Mutating a nanobody against a SpoIIAA-like protein

The target is a SpoIIAA-like protein from Hymenobacter: MNTVVYDSPGFTLIQDSCQEWLLLEWRGLHDATTIEQCCGIVLENVRRTRYTKILDDASEILDGWRETIDWIEKNFFRRLAAEGVQYVALVNAMDWPARQCMGTLLRHIEQPRVDMFDFDEVAQARTWLQAASTVPAR

The starting nanobody, numbered sequentially along its chain, is: QVQLVESGGGLVQAGGSLRLSCAASGILSRMNRVAWYRQDPGKQRALVARIRASGDILYDDSVKGRFTISRDNAKNTVHLQMNSLKPEDTAVYYCNALSLKLRAFYWGQGTQVTVSS

Computed backbone of the complex, before any changes:
């Protein structure tokens, strides 16, 4: 069952209660403010649901966000891990500048476990996330 | 410059059906995302359904099983088939499209759907 818990032109957050994961759909242009706001909404919902898996679909993001990469690693991904998220399936953007930022970001993430899938591999991302073990690692 | 035009709205009795259509300047079938939104008076627009170029479809839970979004590539249109309509479905319905190539979102002007009891 998919529940739309937040929606805006550039970002939709969906709770998938059957799979017990959050689905993030990013699209269009974002600045630091909208990125911070949307990430905060995700963290609030991770705390509420206690879900350990995220499907992070960035396929429709436009342009780069180079100046925000450090913030995202430190204040989103580290916070997700601290709140119990163990696996993130990250679906890469189509647009070249966003793809460069995504590649840089991925190299900085130590936790949670993140695997990247191309923009046309959403089904593979879902399969990986379904199969991922939630048994804690140190 | 791209204009989206919605059609198919109107007045219908509860339990009835309507089919909304969204058309654009001959390129709608190439949009990366086409969505239907509804707007109630005094509220923000809410997502009803969206279809991506891949064919991936999402419905809000309130309409799942009653509404069907589809894409007609031959006619460059996207449709929302609305069955088993309820008075709660009364709203202005908007078509929204994203083109990554054109780097833009597009909105239609809206079409009124009114469901009487």
């Amino acid at each position: 069952m998919n529940t739309v818990v937040y929606d805006s032109p550039g970002f939709t957050l969906i709770q998938d209660s059957c799979q017990e994961w959050l689905l993030l759909e990013w699209r269009g242009l974002h600045d630091a403010t909208t990125i911070e706001q949307c990430c905060g909404i995700v963290l609030e919902n991770v705390r509420r649901t206690r879900y350990t898996k995220i499907l992070d679909d960035a396929s429709e993001i436009l342009d780069g966000w180079r100046e925000t990469i450090d913030w995202i690693e430190k204040n989103f991904f580290r916070r997700l891990a601290a709140e119990g998220v163990q696996y993130v399936a990250l679906v890469n953007a189509m647009d070249w500048p966003a793809r460069q930022c995504m590649g840089t970001l991925l190299r900085h993430i130590e936790q949670p476990r993140v695997d990247m899938f191309d923009f046309d591999e959403v089904a593979q991302a879902r399969t990986w996330l379904q199969a991922a073990s939630t048994v804690p690692a140190r | 410059q791209v204009q989206l035009v919605e059609s198919g709205g109107g007045l219908v009795q509860a339990g009835g059906s309507l089919r909304l259509s969204c058309a654009a300047s001959g390129i709608l079938s190439r949009m990366n995302r086409v969505a239907w939104y509804r707007q109630d008076p005094g509220k923000q627009r809410a997502l009803v359904a969206r279809i991506r170029a891949s064919g991936d479809i999402l419905y809000d839970d309130s309409v799942k099983g009653r509404f069907t979004i589809s894409r007609d590539n031959a006619k460059n249109t996207v449709h929302l088939q609305m069955n088993s309509l309820k008075p709660e479905d009364t709203a202005v319905y908007y078509c929204n499209a994203l083109s990554l190539k054109l780097r833009a979102f597009y909105w239609g002007q809206g079409t009124q759907v009114t469901v009487s009891s």

Every structure and every effect on binding described here comes from computation, not from experiment.

Trial 1 makes R50K in the binder's CDR2. If it goes ahead, the template, at this point the starting nanobody, is predicted to remain by far the better binder. R50 forms a salt bridge with the target's E25, while the lysine variant cannot be placed reliably on the target. Lysine keeps the charge, so the reach or hydrogen-bonding geometry of arginine's guanidinium group probably matters too.

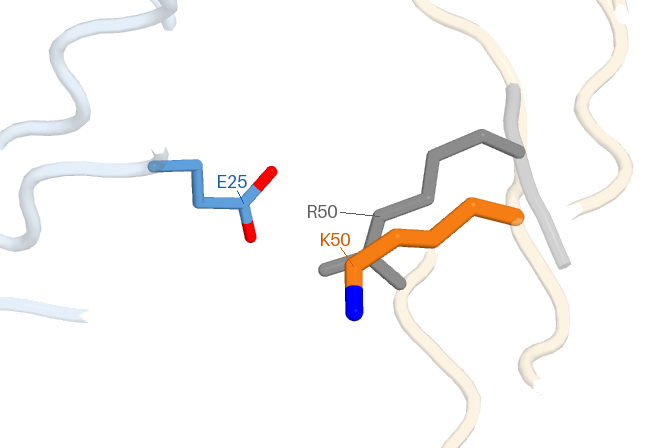
R50K is shown beside the target's E25, with the old side chain in gray, the new one in orange and target residues in blue. The close-ups each come from a single predicted structure, whose polar contacts are dashed; some don't hold up in repeat predictions, and the text doesn't count them.

Trial 2 tests R33K in CDR1. Our calculations indicate that it strongly disfavors complex formation. R33 packs against the target's R27, which puts like charges close together. Lysine would leave that repulsion in place and may pack less well, though the variant's pose is too uncertain to confirm this.

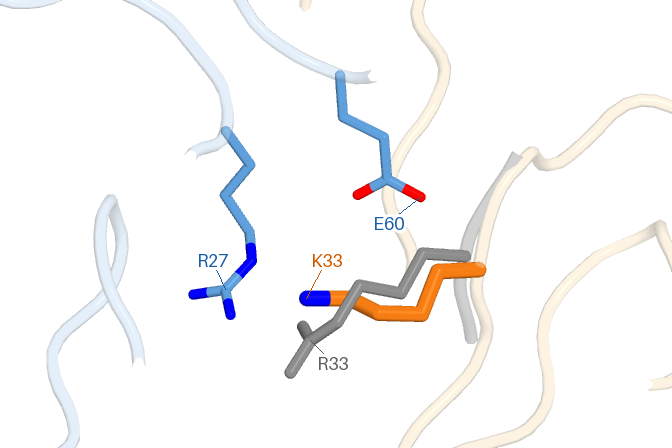
R33K is shown with the target's R27 and E60.

Trial 3 introduces R52V in CDR2. All told, this variant is predicted to bind much more weakly. R52 makes salt bridges to an acidic cluster on the target, formed by E25, D57 and E60. No dependable complex emerges with valine, which is short and uncharged and would presumably leave those carboxylates without their partner.

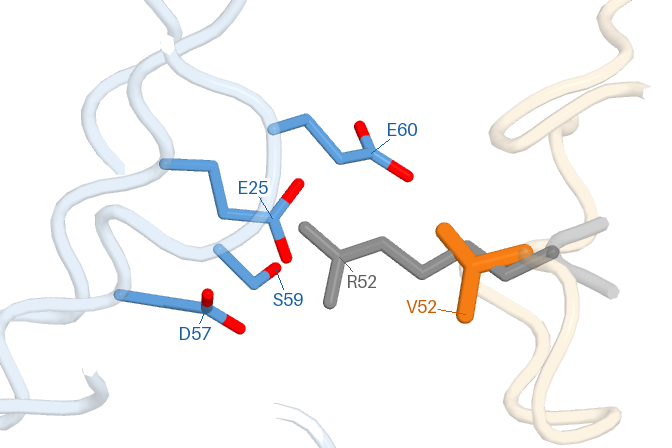
R52V, laid onto the template's pose, is shown with the target's E25, D57, S59 and E60.

Trial 4 tries R50L in CDR2, and the computed verdict is that binding worsens greatly. Leucine cannot reproduce the salt bridge from R50 to the target's E25, and the variant has no well-defined binding mode. Together with the lysine result, this suggests that neither charge alone nor hydrophobic bulk can stand in for arginine here.

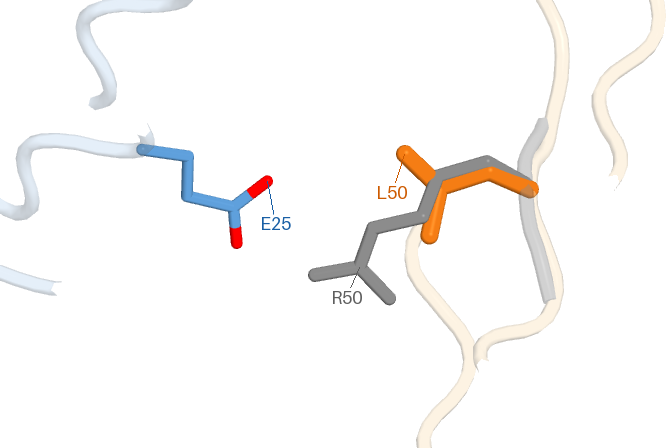
R50L, laid onto the template's pose, is shown with the target's E25.

Trial 5 makes R103K in CDR3, which gives a loss in predicted affinity. R103 rests against the target's L62 and forms salt bridges with D63 and D95. Lysine keeps the contacts with L62 and D63 but loses D95. Arginine's longer, forked end can span separate carboxylates more easily than lysine's amino group, which likely accounts for the difference.

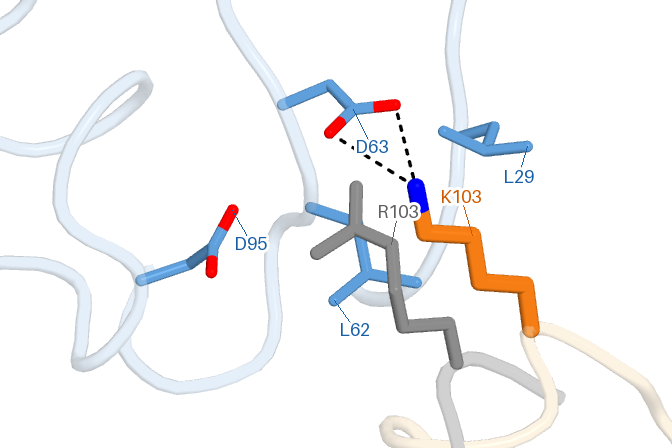
R103K is shown with the target's L29, L62, D63 and D95.

Trial 6 tests R52H in CDR2. With this mutation, the variant is expected to fall far behind the template as a binder. The salt bridges from R52 to the target's E25, D57 and E60 give way to an uncertain pose. Histidine can form hydrogen bonds, but it is shorter and mostly uncharged at neutral pH, so it is probably a poor partner for so much negative charge.

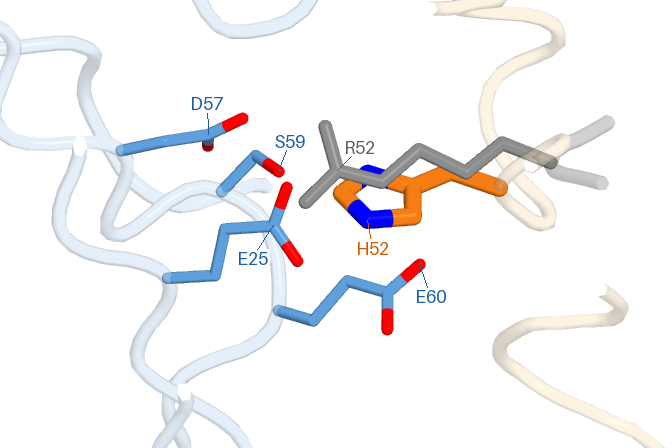
R52H is shown with the target's E25, D57, S59 and E60.

Trial 7 introduces L98A in CDR3, and our calculations indicate that it disfavors the complex. L98 lies against the target's R27 and E60, whereas alanine makes no lasting contact. Even charged residues have nonpolar carbon stems that a leucine can cover, and alanine appears too small to reach them.

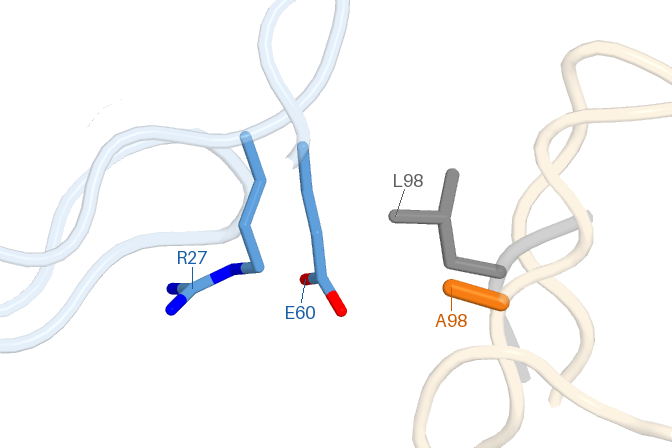
L98A is shown with the target's R27 and E60.

Trial 8 tries L98R at the same position. Overall, the variant is modelled as a much weaker binder. Where leucine packs against the target's R27 and E60, arginine yields no trustworthy placement. It could in principle pair with E60, but it would also bring more bulk and a positive charge next to R27. With the alanine result, this points to a site suited to a medium-sized nonpolar side chain.

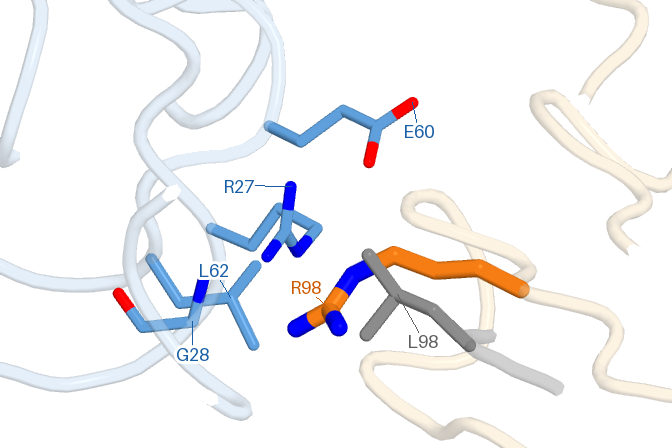
L98R is shown with the target's R27, G28, E60 and L62.

Trial 9 makes L58S in CDR2, and the predicted verdict is a sharp worsening of binding. L58 packs against the target's N2 and I14, and the serine variant does not settle into a clear pose. A small polar side chain would leave the hydrophobic I14 uncovered, which is a likely cause.

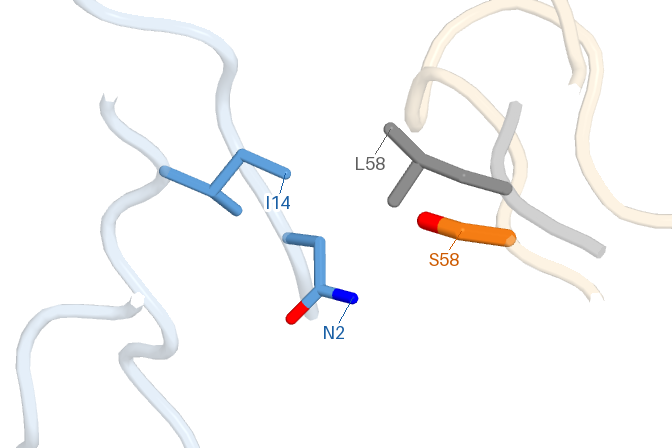
L58S is shown with the target's N2 and I14.

Trial 10 tests L58G, which leads to a large loss in predicted affinity. Glycine removes the side chain that meets the target's N2 and I14, and the resulting complex is poorly defined. It may also loosen the binder's backbone, but lost packing is the simpler explanation because it covers serine as well.

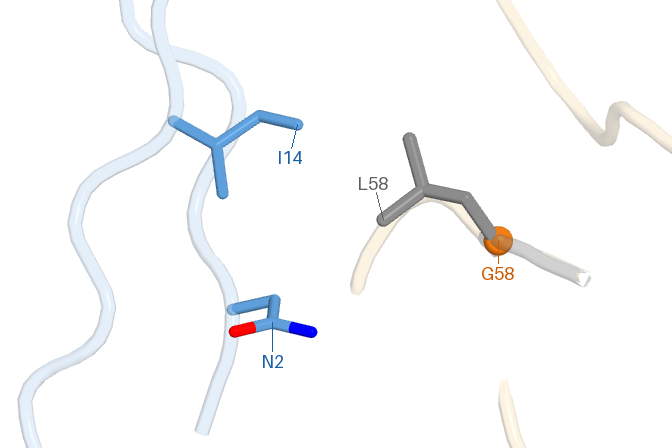
L58G, laid onto the template's pose, is shown with the target's N2 and I14.

Trial 11 introduces N32Y in CDR1. If it is made, the template is expected to stay well ahead as a binder. N32 only grazes the target's E60 and M94, and the tyrosine variant has no reliable pose. Such light contacts do not explain so large an effect, although the ring might crowd the interface or disturb the loop.

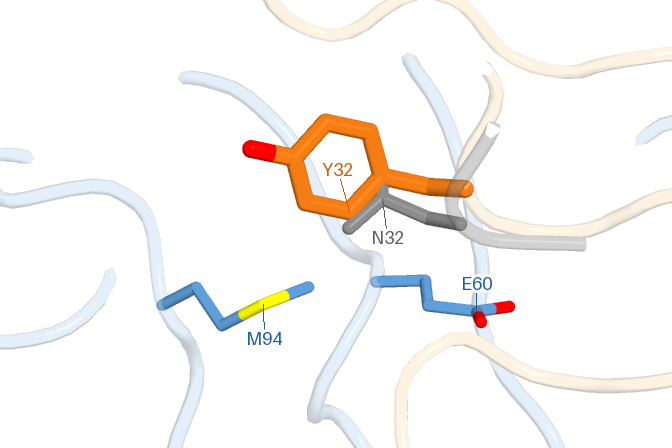
N32Y is shown with the target's E60 and M94.

Trial 12 tries R52S in CDR2. The calculations indicate that it weighs heavily against complex formation. Serine lacks the length and charge with which R52 engages the target's E25, D57 and E60, and the binder's position becomes uncertain. Valine, histidine and serine differ widely in chemistry yet fare alike, which suggests that the common cause is the missing positive side chain.

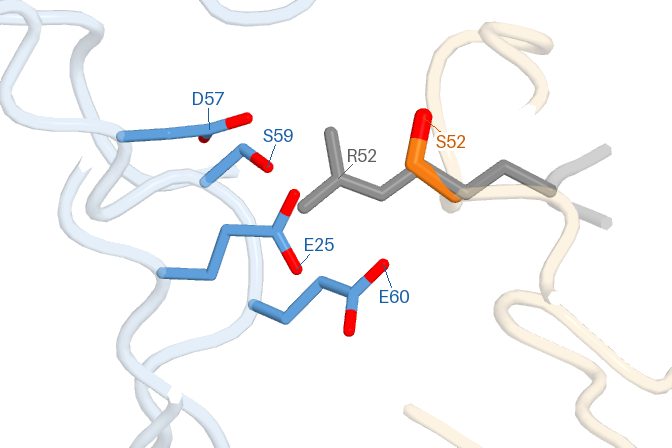
R52S is shown with the target's E25, D57, S59 and E60.

Trial 13 makes F105Y in CDR3. On balance, the variant is predicted to bind more weakly. F105 packs against the target's R27 and G28. Tyrosine still packs against R27 and adds hydrogen bonds to that residue and to the backbone of the target's P9, but it loses G28. A hydroxyl group has to give up water to enter an interface, so the new bonds may not repay that cost and the altered packing.

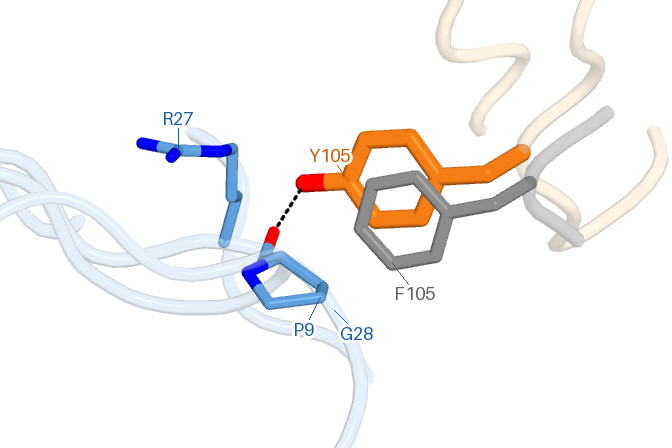
F105Y is shown with the target's P9, R27 and G28.

Trial 14 tests L58H in CDR2, and by the computed verdict binding is much worse. Leucine's packing against the target's N2 and I14 is replaced by no convincing arrangement. Histidine offers bulk that serine and glycine lack, but its ring is flat and polar. Size alone therefore seems insufficient, and the site probably needs an aliphatic surface.

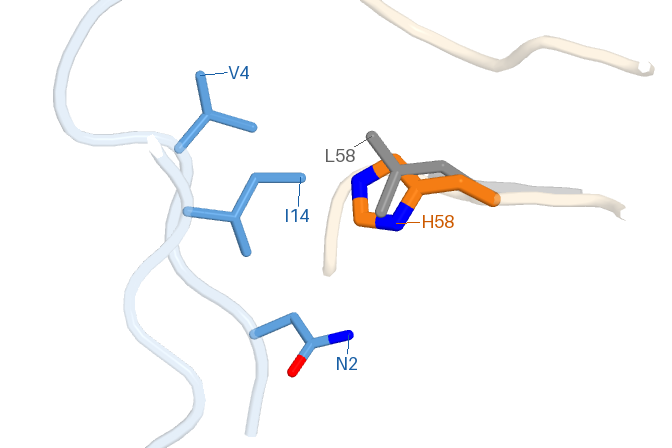
L58H is shown with the target's N2, V4 and I14.

Trial 15 introduces A53L in CDR2, which gives a gain in predicted affinity. Neither alanine nor leucine touches the target consistently, so the contacts do not explain the result. The position is next to the binder's R52, and an indirect effect on the shape of that loop is possible. The A53L variant becomes the template.

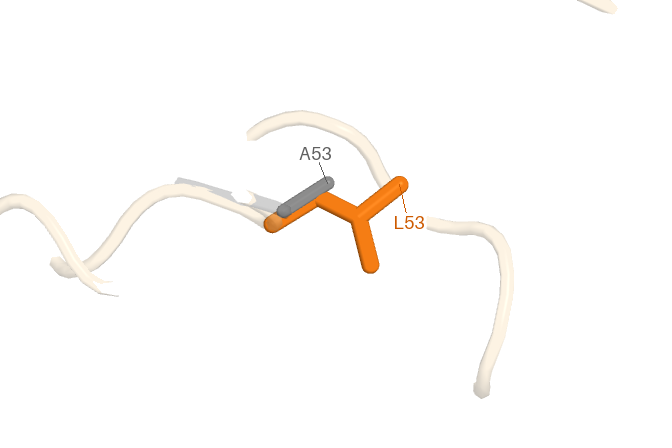
A53L is shown with no target residue close enough to be drawn.

Trial 16 tries L58T in CDR2. If it is added, the A53L template is predicted to be much the better binder. In this template L58 packs against the target's I14, while the threonine variant cannot be positioned with confidence. Threonine has a methyl group, but it is shorter and more polar than leucine and presumably covers I14 poorly, as inferred for the other replacements here.

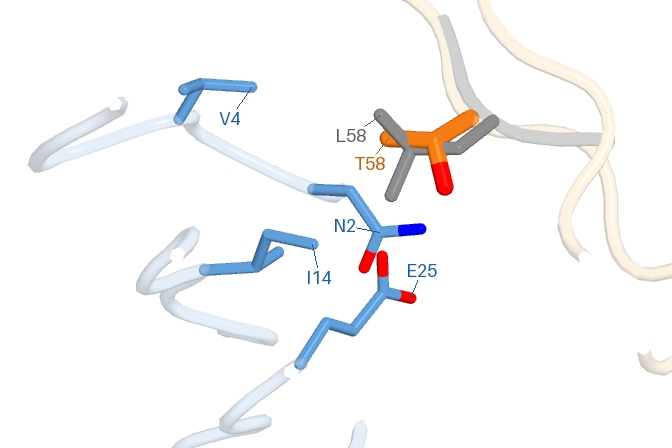
L58T, laid onto the template's pose, is shown with the target's N2, V4, I14 and E25.

Trial 17 makes L28D in the binder's CDR1. Our calculations indicate that it favors complex formation. Neither side chain has a persistent contact with the target, although the binder's R52 now also packs against the target's E60. Aspartate may suit a solvent-facing position or shift the loop, but the contacts leave the cause open. L28D joins A53L in the template.

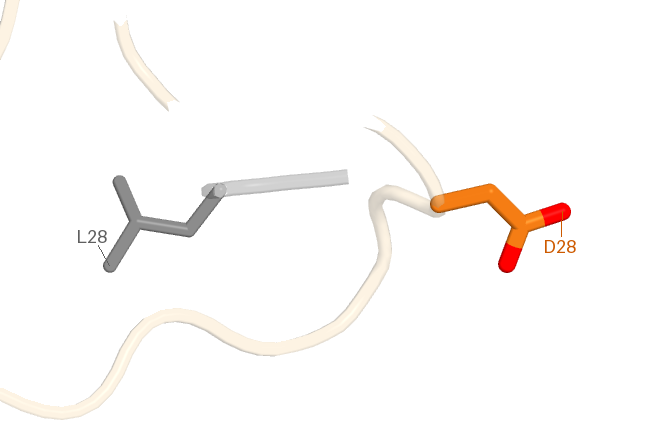
L28D is shown with the previous binder laid onto the new pose and no target residue close enough to be drawn.

Trial 18 tests R33T in CDR1. All told, the variant is predicted to bind much more strongly. Like arginine, threonine packs against the target's R27, but without the like charge, and it hydrogen bonds to the target's E60 through both side chain and backbone. Relief of repulsion and these new bonds probably drive the gain, which would fit the result for lysine, a replacement that keeps the charge.

The surroundings adjust too. The binder's R52 gains a hydrogen bond to the target's S59 and stops packing against E60. The binder's K64 gains one to the backbone of the target's N2, while the binder's D61 loses its bond to the target's T3. The binder's R50 also comes near the like charge of the target's R27. R33T is carried forward.

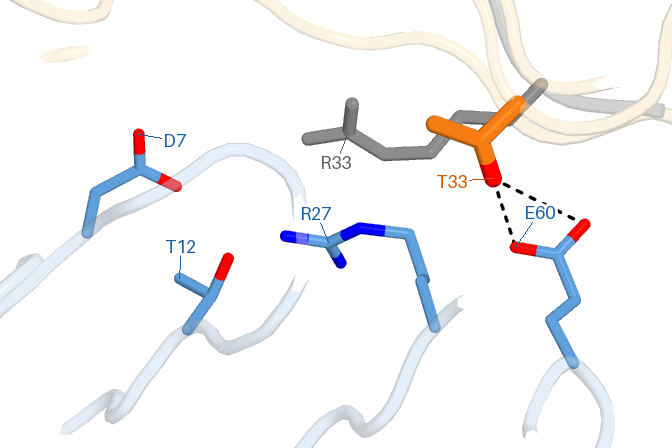
R33T is shown with the target's D7, T12, R27 and E60.

The best design overall carries L28D, R33T and A53L. It is predicted to bind far better than the starting nanobody, and its interface is modelled with confidence.

Its sequence is: QVQLVESGGGLVQAGGSLRLSCAASGIDSRMNTVAWYRQDPGKQRALVARIRLSGDILYDDSVKGRFTISRDNAKNTVHLQMNSLKPEDTAVYYCNALSLKLRAFYWGQGTQVTVSS

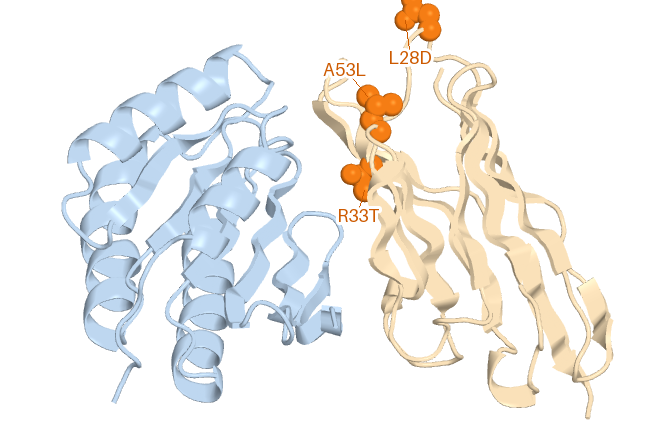
The final complex is shown with the target in pale blue, the binder in pale orange and the side chains that differ from the start as orange spheres.

For this target, the predictions favor arginine where the binder meets acidic residues. In the final model, the binder's R50 pairs with the target's E25, R52 with E25 and D57, and R103 with D63 and D95. Every replacement tried at these positions lowers predicted affinity, including lysine at 50 and 103. Beside the target's R27 the preference changes: binder position 33 does best with a small, neutral threonine that can hydrogen bond to the target's E60.

The predictions also favor keeping the nonpolar packing. The binder's L58 covers the target's V4 and I14, L98 lies against R27 and E60, and F105 meets P9, G10, R27 and G28. The binder's Y37, L47, K64, L100 and W107 also contact the target, but their preferences are untested. Away from the interface, aspartate at binder position 28 and leucine at 53 are favored for reasons that remain unclear.

The choices to avoid, by these calculations, are small or polar residues at binder position 58, alanine or arginine at 98, tyrosine at 32 or 105, and a positive charge at 33 next to the target's R27.